A binder for this site on a HEAT repeat protein from Methanomicrobiales had to cover a largely helical surface where hydrophobic and aromatic side chains lay among charges of both signs. The chemical problem was to bury the greasy patches without leaving a charge stranded. All structures and outcomes described here came from model predictions, and none from experiment.

The target sequence was: MVTTYFCPRCWHHETRPIATCPRCGHDLAAEDILTYEERLLSALSHPIREHRMIAIEILGRLRYQKAVPQIARIVETESDYFLVREGLKALMRIGGPDCDKILTSLSQHHHSPLIRVLAEEFLQKGEPCHSRSQ

The starting binder, 72 residues with two helices at the interface, was: RLDELEKLFERFENEVSSKFAKIENELLRMLEEALKEGDTEKLEKLERILTAMQRGYRKAYKAFFKMFFRPP

Predicted starting complex, target first:
């Protein structure tokens, strides 16, 4: 079975593991020492939106707290409704006081009325079941 | 051949994104319209359609995504 190796920065691909992307210079050897969750964090900057959305979804399912600041930045700054919607769903799944604060702020202040309604709906589903700060 | 398959994957991503962008734009327009009209039933129906569409779209992308980011 042949494994294809893609650079997470520029989408250059190789059939062999390589240490440095020949196209953009990204350090692929550093990617080998990262955990799955850390690789997903780097995928939040992927140039293809659909890969960013998949990474957000997985980080949400993993309840990966370290993703919250970057996902929050995405939902606060991006204009793409569908990307922001994925971020909101991930924040609701991750949960915790920081996520609740972000959702509340978005429901009140986000420039998109669709996002404000969606954030309010997530808050109305009740408090996410989470272990608090534990 | 593997390099031809990789070129096909790149075309697949571009074509899928282009086709869904047109549908997404229309869905977004309809969502905005339903919100302005206060039509909560239409809003909920459109959200269910969006969820179903994204489930199918994401299924096509997950196999490709796993080539990069294998879980432990």
């Amino acid at each position: 079975m042949v494994t294809t190796y893609f650079c997470p920065r520029c989408w250059h691909h190789e059939t062999r593991p390589i240490a440095t992307c020949p196209r953009c210079g990204h350090d692929l050897a550093a990617e080998d020492i990262l955990t799955y969750e850390e690789r997903l964090l780097s995928a939040l900057s992927h140039p293809i939106r659909e890969h960013r959305m998949i990474a957000i979804e997985i980080l949400g399912r993993l309840r990966y707290q370290k993703a919250v600041p970057q996902i929050a930045r995405i939902v606060e700054t991006e204009s793409d409704y569908f990307l922001v919607r994925e971020g909101l769903k991930a924040l609701m799944r991750i949960g915790g006081p920081d996520c609740d604060k972000i959702l509340t702020s978005l429901s009140q202040h986000h420039h998109s009325p669709l996002i404000r309604v969606l954030a309010e709906e997530f808050l109305q589903k009740g408090e996410p079941c989470h272990s608090r700060s534990q | 051949r593997l390099d031809e398959l990789e070129k096909l994957f790149e075309r697949f991503e571009n074509e899928v994104s282009s086709k869904f962008a047109k549908i997404e734009n229309e869905l977004l327009r309809m969502l905005e319209e339903a919100l302005k009209e206060g039509d909560t039933e239409k809003l909920e129906k459109l959200e269910r359609i969006l969820t179903a569409m994204q489930r199918g779209y994401r299924k096509a992308y997950k196999a490709f995504f796993k080539m990069f980011f294998r879980p432990p």

The first mutant had aspartate in place of Glu24 and tyrosine in place of Arg70, and it was predicted to bind more weakly than the start. Glu24, in helix 1, had formed a salt bridge with the target's Arg49 and rested on its Phe82, while Arg70, in the tail loop, only grazed the target. Aspartate may have been too short, but with no reliable pose neither mutation could be blamed.

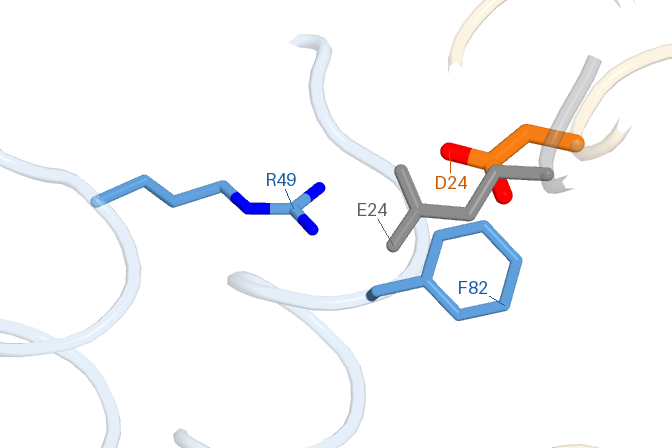
Aspartate in place of Glu24 near the target's Arg49 and Phe82, with the old side chain gray, the new one orange and target residues blue. Each close-up shows one of several predicted models, with close polar atoms joined by dashes; some don't hold up in repeat predictions, and the text doesn't count them.

With tyrosine in place of Glu24 and glutamine in place of Phe65, the predicted effect was negative. Phe65, in helix 2, had nestled among the target's Leu40, His51, Ile54, Ala55 and Ile58, a mostly hydrophobic setting that probably suited an amide poorly. The placement of this mutant was also uncertain.

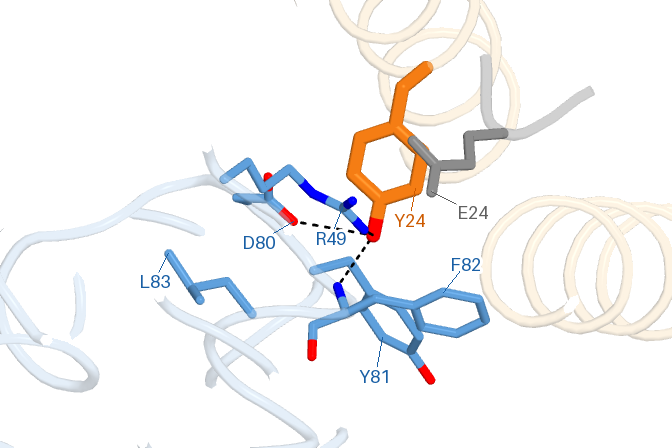
Tyrosine in place of Glu24, with the target's Arg49, Asp80, Tyr81, Phe82 and Leu83.

Lysine in place of Leu35, together with tryptophan in place of Phe69, was inferior by the score. Leu35, in helix 1, had covered the target's Pro113, Leu114 and Val117, and Phe69, in helix 2, had lain against its Arg39 and Ala43. A charge on the first patch or extra bulk on the second could have been responsible, but no dependable pose emerged.

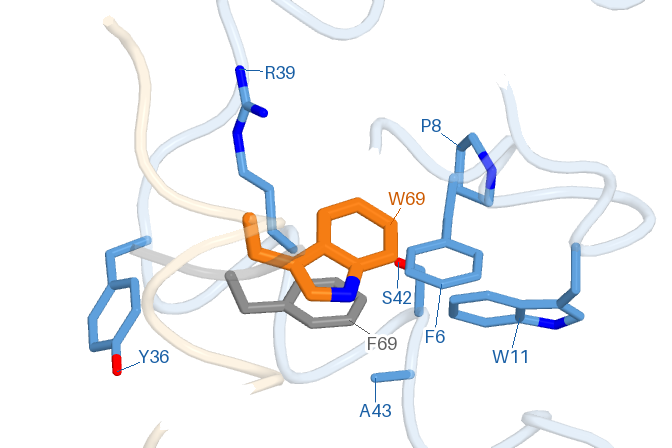
Tryptophan in place of Phe69, with target residues including Tyr36, Arg39 and Ala43.

A mutant carrying aspartate in place of Tyr57 and isoleucine in place of Phe65 was predicted to bind more weakly. Tyr57, in helix 2, had leaned on the target's Glu50, so aspartate risked setting one acid against another, while isoleucine stayed hydrophobic but gave up the ring. The complex was too uncertain to test either idea.

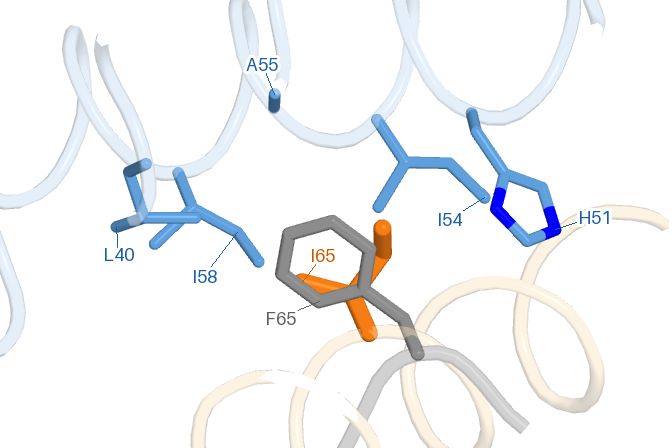
Isoleucine in place of Phe65, with the target's Leu40, His51, Ile54, Ala55 and Ile58.

Arginine in place of Ala21 had a positive predicted effect, and this mutant became the parent sequence. The alanine, in helix 1, had made no lasting contact. Arginine reached the target's Asp80 to form a salt bridge and lay against its Arg49, gains that apparently outweighed the nearness of two positive charges. The binder's Glu32 also picked up the target's Pro113.

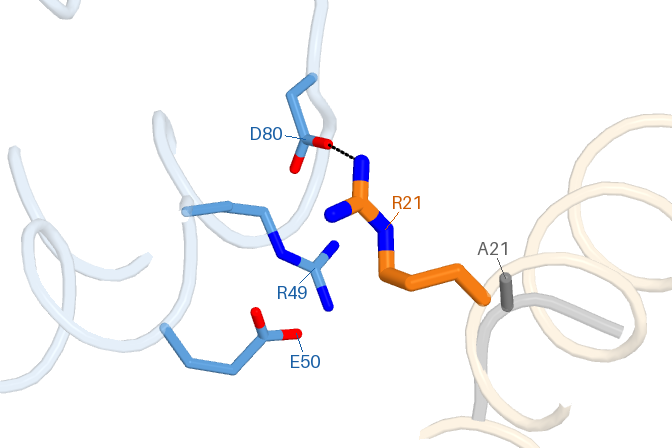
Arginine in place of Ala21, with the target's Arg49, Glu50 and Asp80.

Aspartate in place of Glu24, now with methionine in place of Glu32, was far inferior to the new parent sequence by the score. Glu32, in helix 1, had touched the target's Pro113 and Leu114, and Glu24 had still bridged to its Arg49. Both mutants with Asp24 had lost a credible pose, which cast suspicion on the short acid without isolating it.

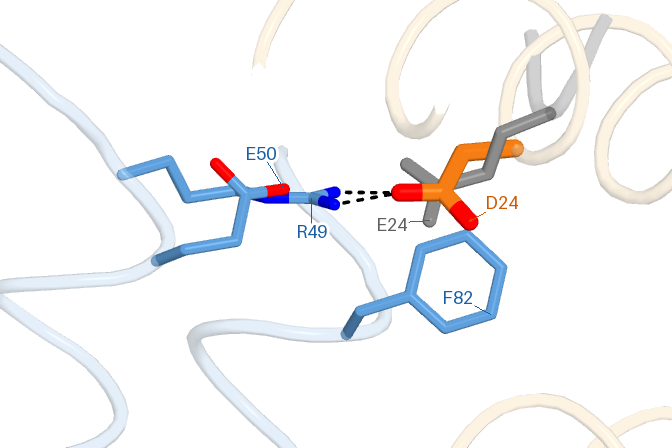
Aspartate in place of Glu24, with the target's Arg49, Glu50 and Phe82.

For arginine in place of Lys62 and aspartate in place of Phe65, the predicted effect was negative. Arg62, in helix 2, kept the salt bridge to the target's Glu57 but lost the lysine's contact with its Ile54. Asp65 exchanged packing against the target's His51 and Ile54 for a hydrogen bond to His51, and the binder shifted. One polar bond seemed poor compensation for the lost hydrophobic cover.

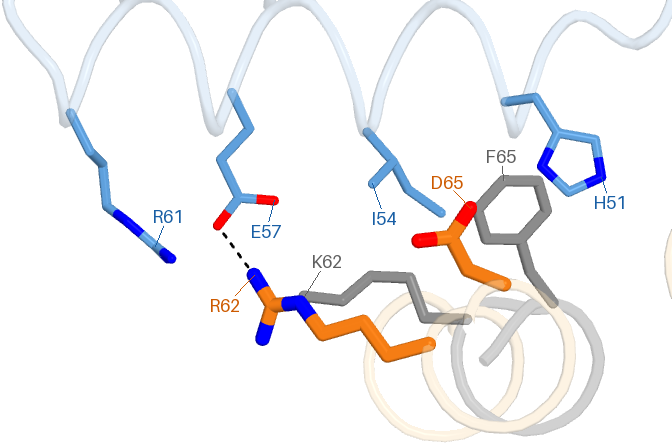
Arginine in place of Lys62 and aspartate in place of Phe65, with the target's His51, Ile54, Glu57 and Arg61.

With valine alone in place of Leu35, the binder was predicted to bind more weakly. Leucine had spanned the target's Pro113, Leu114 and Val117, whereas valine reached only Val117. This patch appeared to need length as well as hydrophobicity.

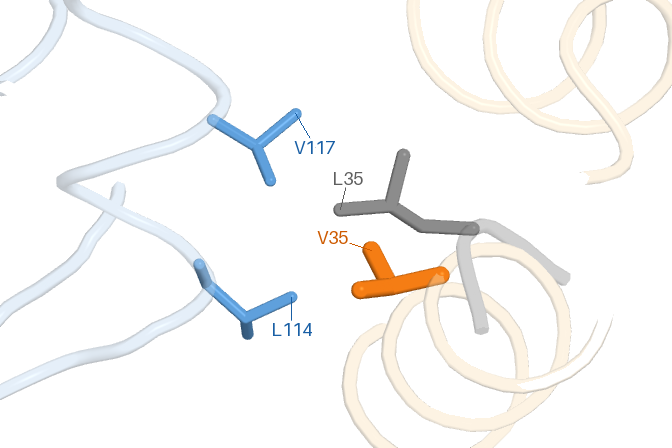
Valine in place of Leu35 near the target's Leu114 and Val117, with the old binder laid onto the new pose.

Isoleucine in place of Gln54 and methionine in place of Tyr57 gave a mutant inferior by the score. Gln54, in helix 2, had rested on the target's Phe82, and Tyr57 had both packed against and hydrogen bonded to its Glu50. Neither new side chain could donate such a bond, though the unresolved pose left the cause open.

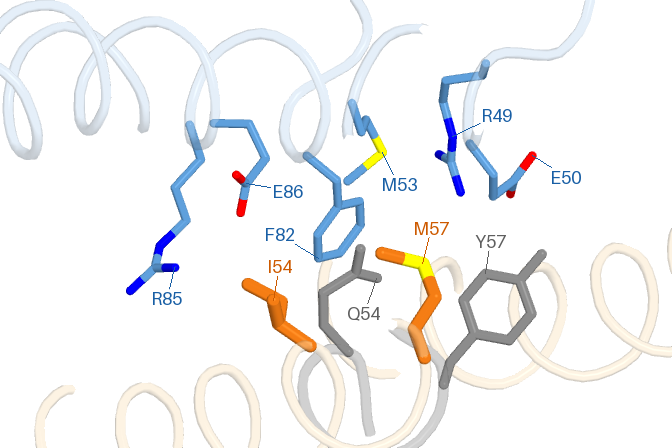
Isoleucine in place of Gln54 and methionine in place of Tyr57, with target residues including Glu50, Phe82 and Glu86.

The predicted effect of phenylalanine in place of Leu50 and glutamine in place of Lys62 was negative. Phe50, in helix 2, met the target's Phe82 just as leucine had. Gln62 gave up the salt bridge to the target's Glu57 and only brushed its Ile54, which was the likelier cost of the two.

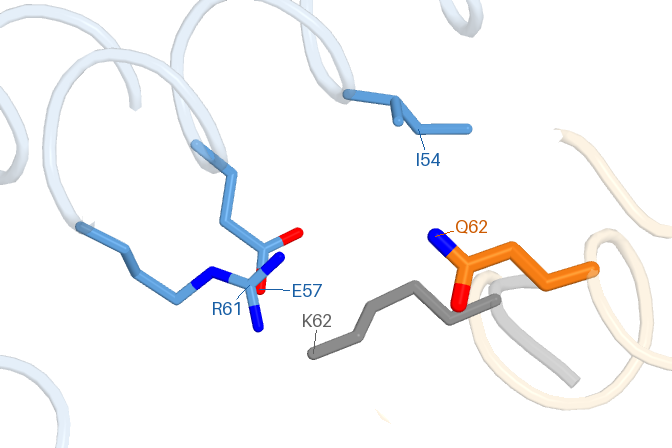
Glutamine in place of Lys62, with the target's Ile54, Glu57 and Arg61.

A mutant with aspartate in place of Thr51 and leucine in place of Arg58, both in helix 2, was predicted to bind more tightly, and it became the parent sequence. Threonine had hydrogen bonded to the target's Arg85, whereas aspartate formed salt bridges with both Arg85 and Lys89. Leu58 surrendered the arginine's bridges to the target's Glu57 and Glu86 but packed against its Met53, Ile54 and Glu86. The binder's Arg21 also switched partners, from the target's Asp80 to its Glu50. Better charge pairing and broader hydrophobic contact were both plausible causes.

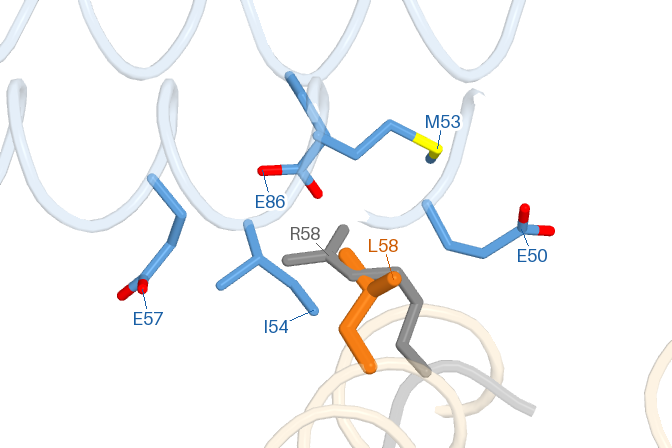
Leucine in place of Arg58, with the target's Glu50, Met53, Ile54, Glu57 and Glu86.

Leucine in place of Glu24, with glutamate in place of Arg70, was superior by the score, and both mutations were carried forward. Leu24 kept the contact with the target's Phe82 without the bridge to its Arg49, so that bridge was evidently dispensable here. Glu70 remained peripheral, but it removed a positive charge near the target's Arg39, and the binder's Phe68 gained packing and a backbone hydrogen bond there. Either mutation could have supplied the benefit.

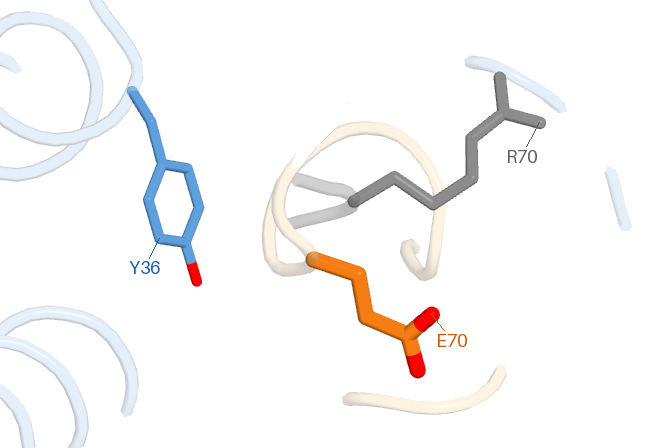
Glutamate in place of Arg70, with the target's Tyr36.

Glutamine in place of the terminal Pro72 had a negative predicted effect. Proline had sat against the target's Tyr36, while glutamine touched its Met1 instead, and the binder's Phe68 lost its hold on the target's Arg39. The rigid proline may have helped seat the whole tail.

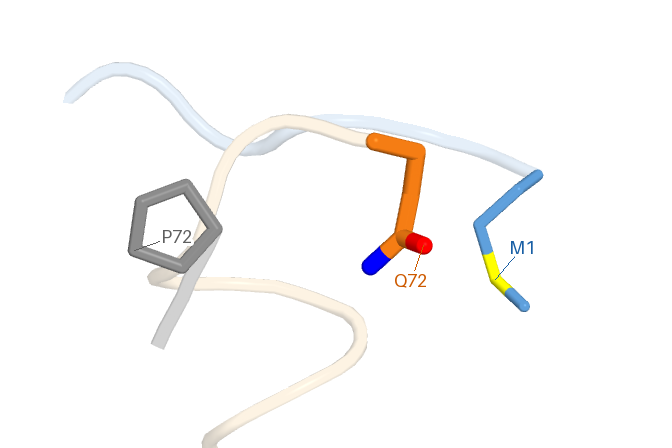
Glutamine in place of Pro72 near the target's Met1, with the old binder laid onto the new pose.

Isoleucine in place of Gln54, this time alone, was predicted to bind more weakly. In this parent sequence the glutamine hydrogen bonded to the target's Glu86, and isoleucine could only lean on its Arg85. Despite new contacts elsewhere, a polar side chain seemed better suited to this charged spot.

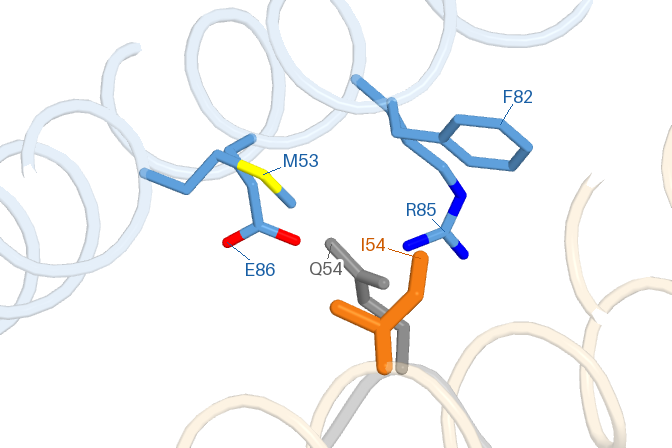
Isoleucine in place of Gln54, with the target's Met53, Phe82, Arg85 and Glu86.

Glutamate in place of Leu2 and phenylalanine in place of Glu32 left the score essentially unchanged, and neither was kept. Leu2, at the start of helix 1, had only skimmed the target's Thr15, and glutamate found no stable partner. Phe32 added the target's Pro113 to the existing Leu114 contact, with no evident net benefit.

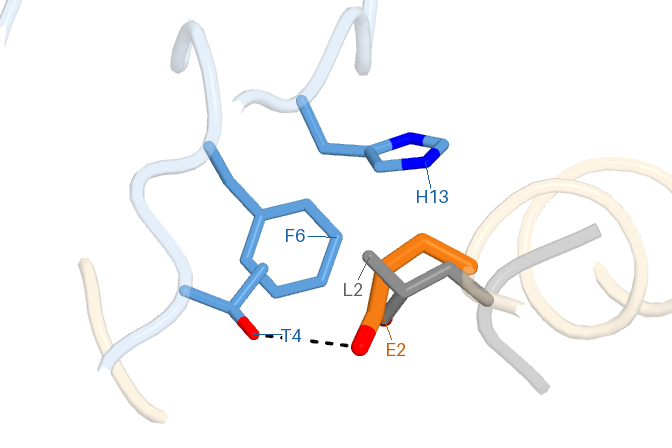
Glutamate in place of Leu2 near the target's Thr4, Phe6 and His13, with the old binder laid onto the new pose.

The mutant with alanine in place of Leu31, in helix 1, was inferior by the score. Alanine still touched the target's Leu114, but presumably buried less of it. Farther away, the binder's Leu50 and Phe68 lost contact with the target's Arg85 and Arg39, respectively, suggesting a wider loosening.

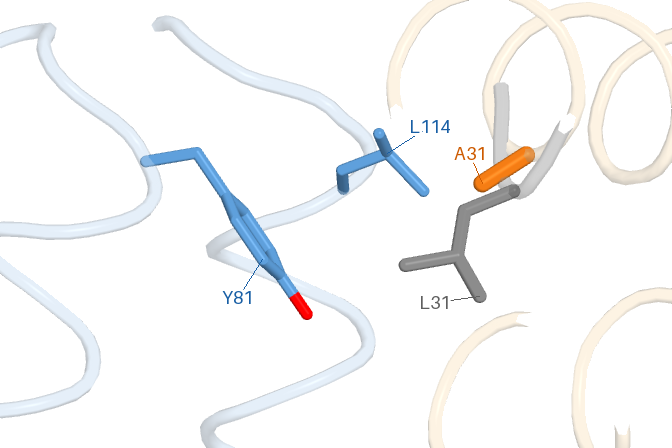
Alanine in place of Leu31, with the target's Tyr81 and Leu114.

Combining alanine in place of Leu31 with isoleucine in place of Gln54 also had a negative predicted effect. Ala31 stayed on the target's Leu114, and Ile54 traded the bond to its Glu86 for contact with Phe82. The binder's Leu50 left the target's Phe82 and Arg85. Neither mutation rescued the other.

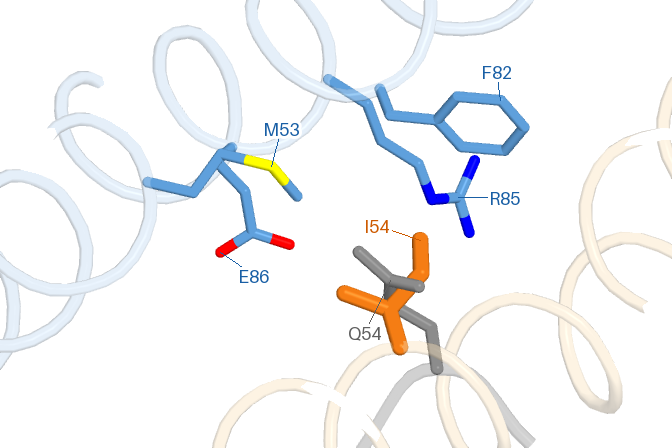
Isoleucine in place of Gln54 in the double mutant, with the target's Met53, Phe82, Arg85 and Glu86.

With phenylalanine in place of Tyr57 and aspartate in place of Phe65, the binder was predicted to bind far more weakly. Phe57 still lay on the target's Glu50 but had no hydroxyl to bond with it. Phe65 had packed against the target's Thr4 and His51, whereas aspartate touched its Phe6 and hydrogen bonded to His51. The loss of the hydroxyl and of the ring at position 65 may both have counted.

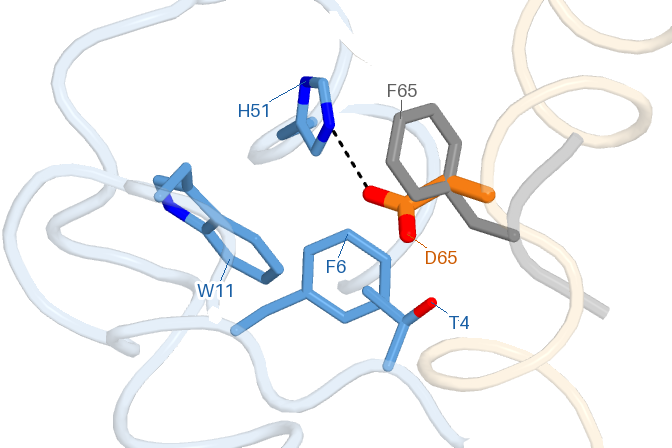
Aspartate in place of Phe65, with the target's Thr4, Phe6, Trp11 and His51.

Phenylalanine in place of Tyr57, paired with histidine in place of Phe64, was far inferior by the score. Phe64, in helix 2, had scarcely reached the target's Val2, and histidine made no persistent contact. The hydrogen bond from position 57 to the target's Glu50 was again missing. Two large losses sharing that mutation pointed to the tyrosine hydroxyl, although it was never removed alone.

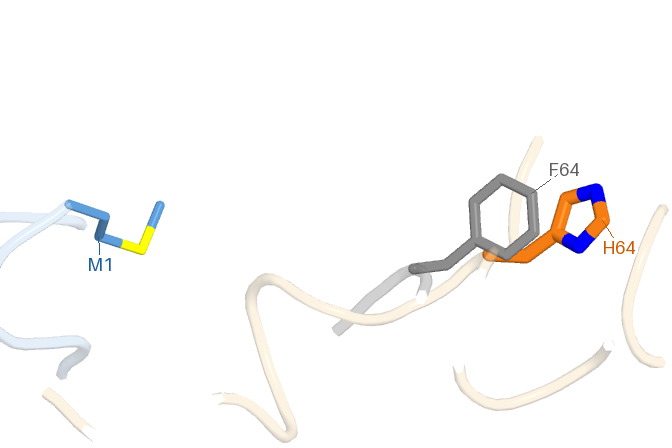
Histidine in place of Phe64, with the target's Met1.

The best design overall carried Arg21, Leu24, Asp51, Leu58 and Glu70. It was far superior to the start by the score, and its interface was predicted with confidence.

Its sequence was: RLDELEKLFERFENEVSSKFRKILNELLRMLEEALKEGDTEKLEKLERILDAMQRGYLKAYKAFFKMFFEPP

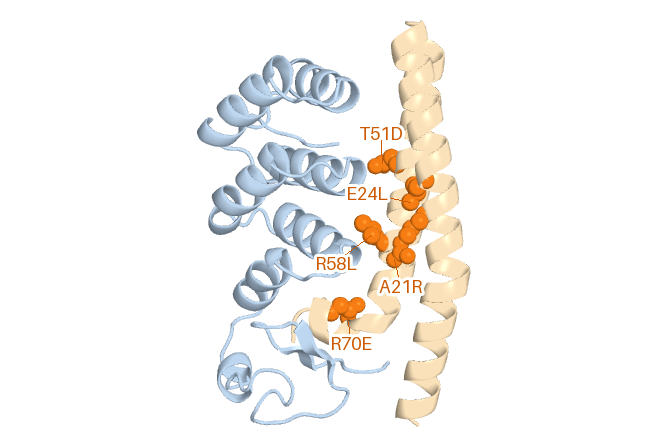
The whole final complex, with the target pale blue, the binder pale orange and side chains that differ from the start as orange spheres.

The predictions favored full-sized hydrophobic side chains along helix 1, with the binder's Leu24 and Leu28 on the target's Phe82, and its Leu31 and Leu35 on the patch around the target's Leu114. Across the charged middle they favored matched partners: the binder's Arg21 and Tyr57 for the target's Glu50, its Gln54 for the target's Glu86, and its Asp51 for the target's Arg85 and Lys89. Asp51 arrived together with Leu58, which covered the target's Met53 and Ile54, so the two shared the credit, as did Leu24 and Glu70.

Toward the tail, the favored binder kept Lys62 near the target's Ile54 and Glu57, phenylalanines at 65, 68 and 69 on the surface around the target's Arg39 and His51, and Pro72 against the target's Tyr36. The clearest things to avoid, by these predictions, were shortening the binder's Leu31 or Leu35, putting isoleucine at 54 and putting glutamine at 72. On the evidence of paired mutations only, they also disfavored aspartate at 24, a polar residue at 65 and any loss of the Tyr57 hydroxyl.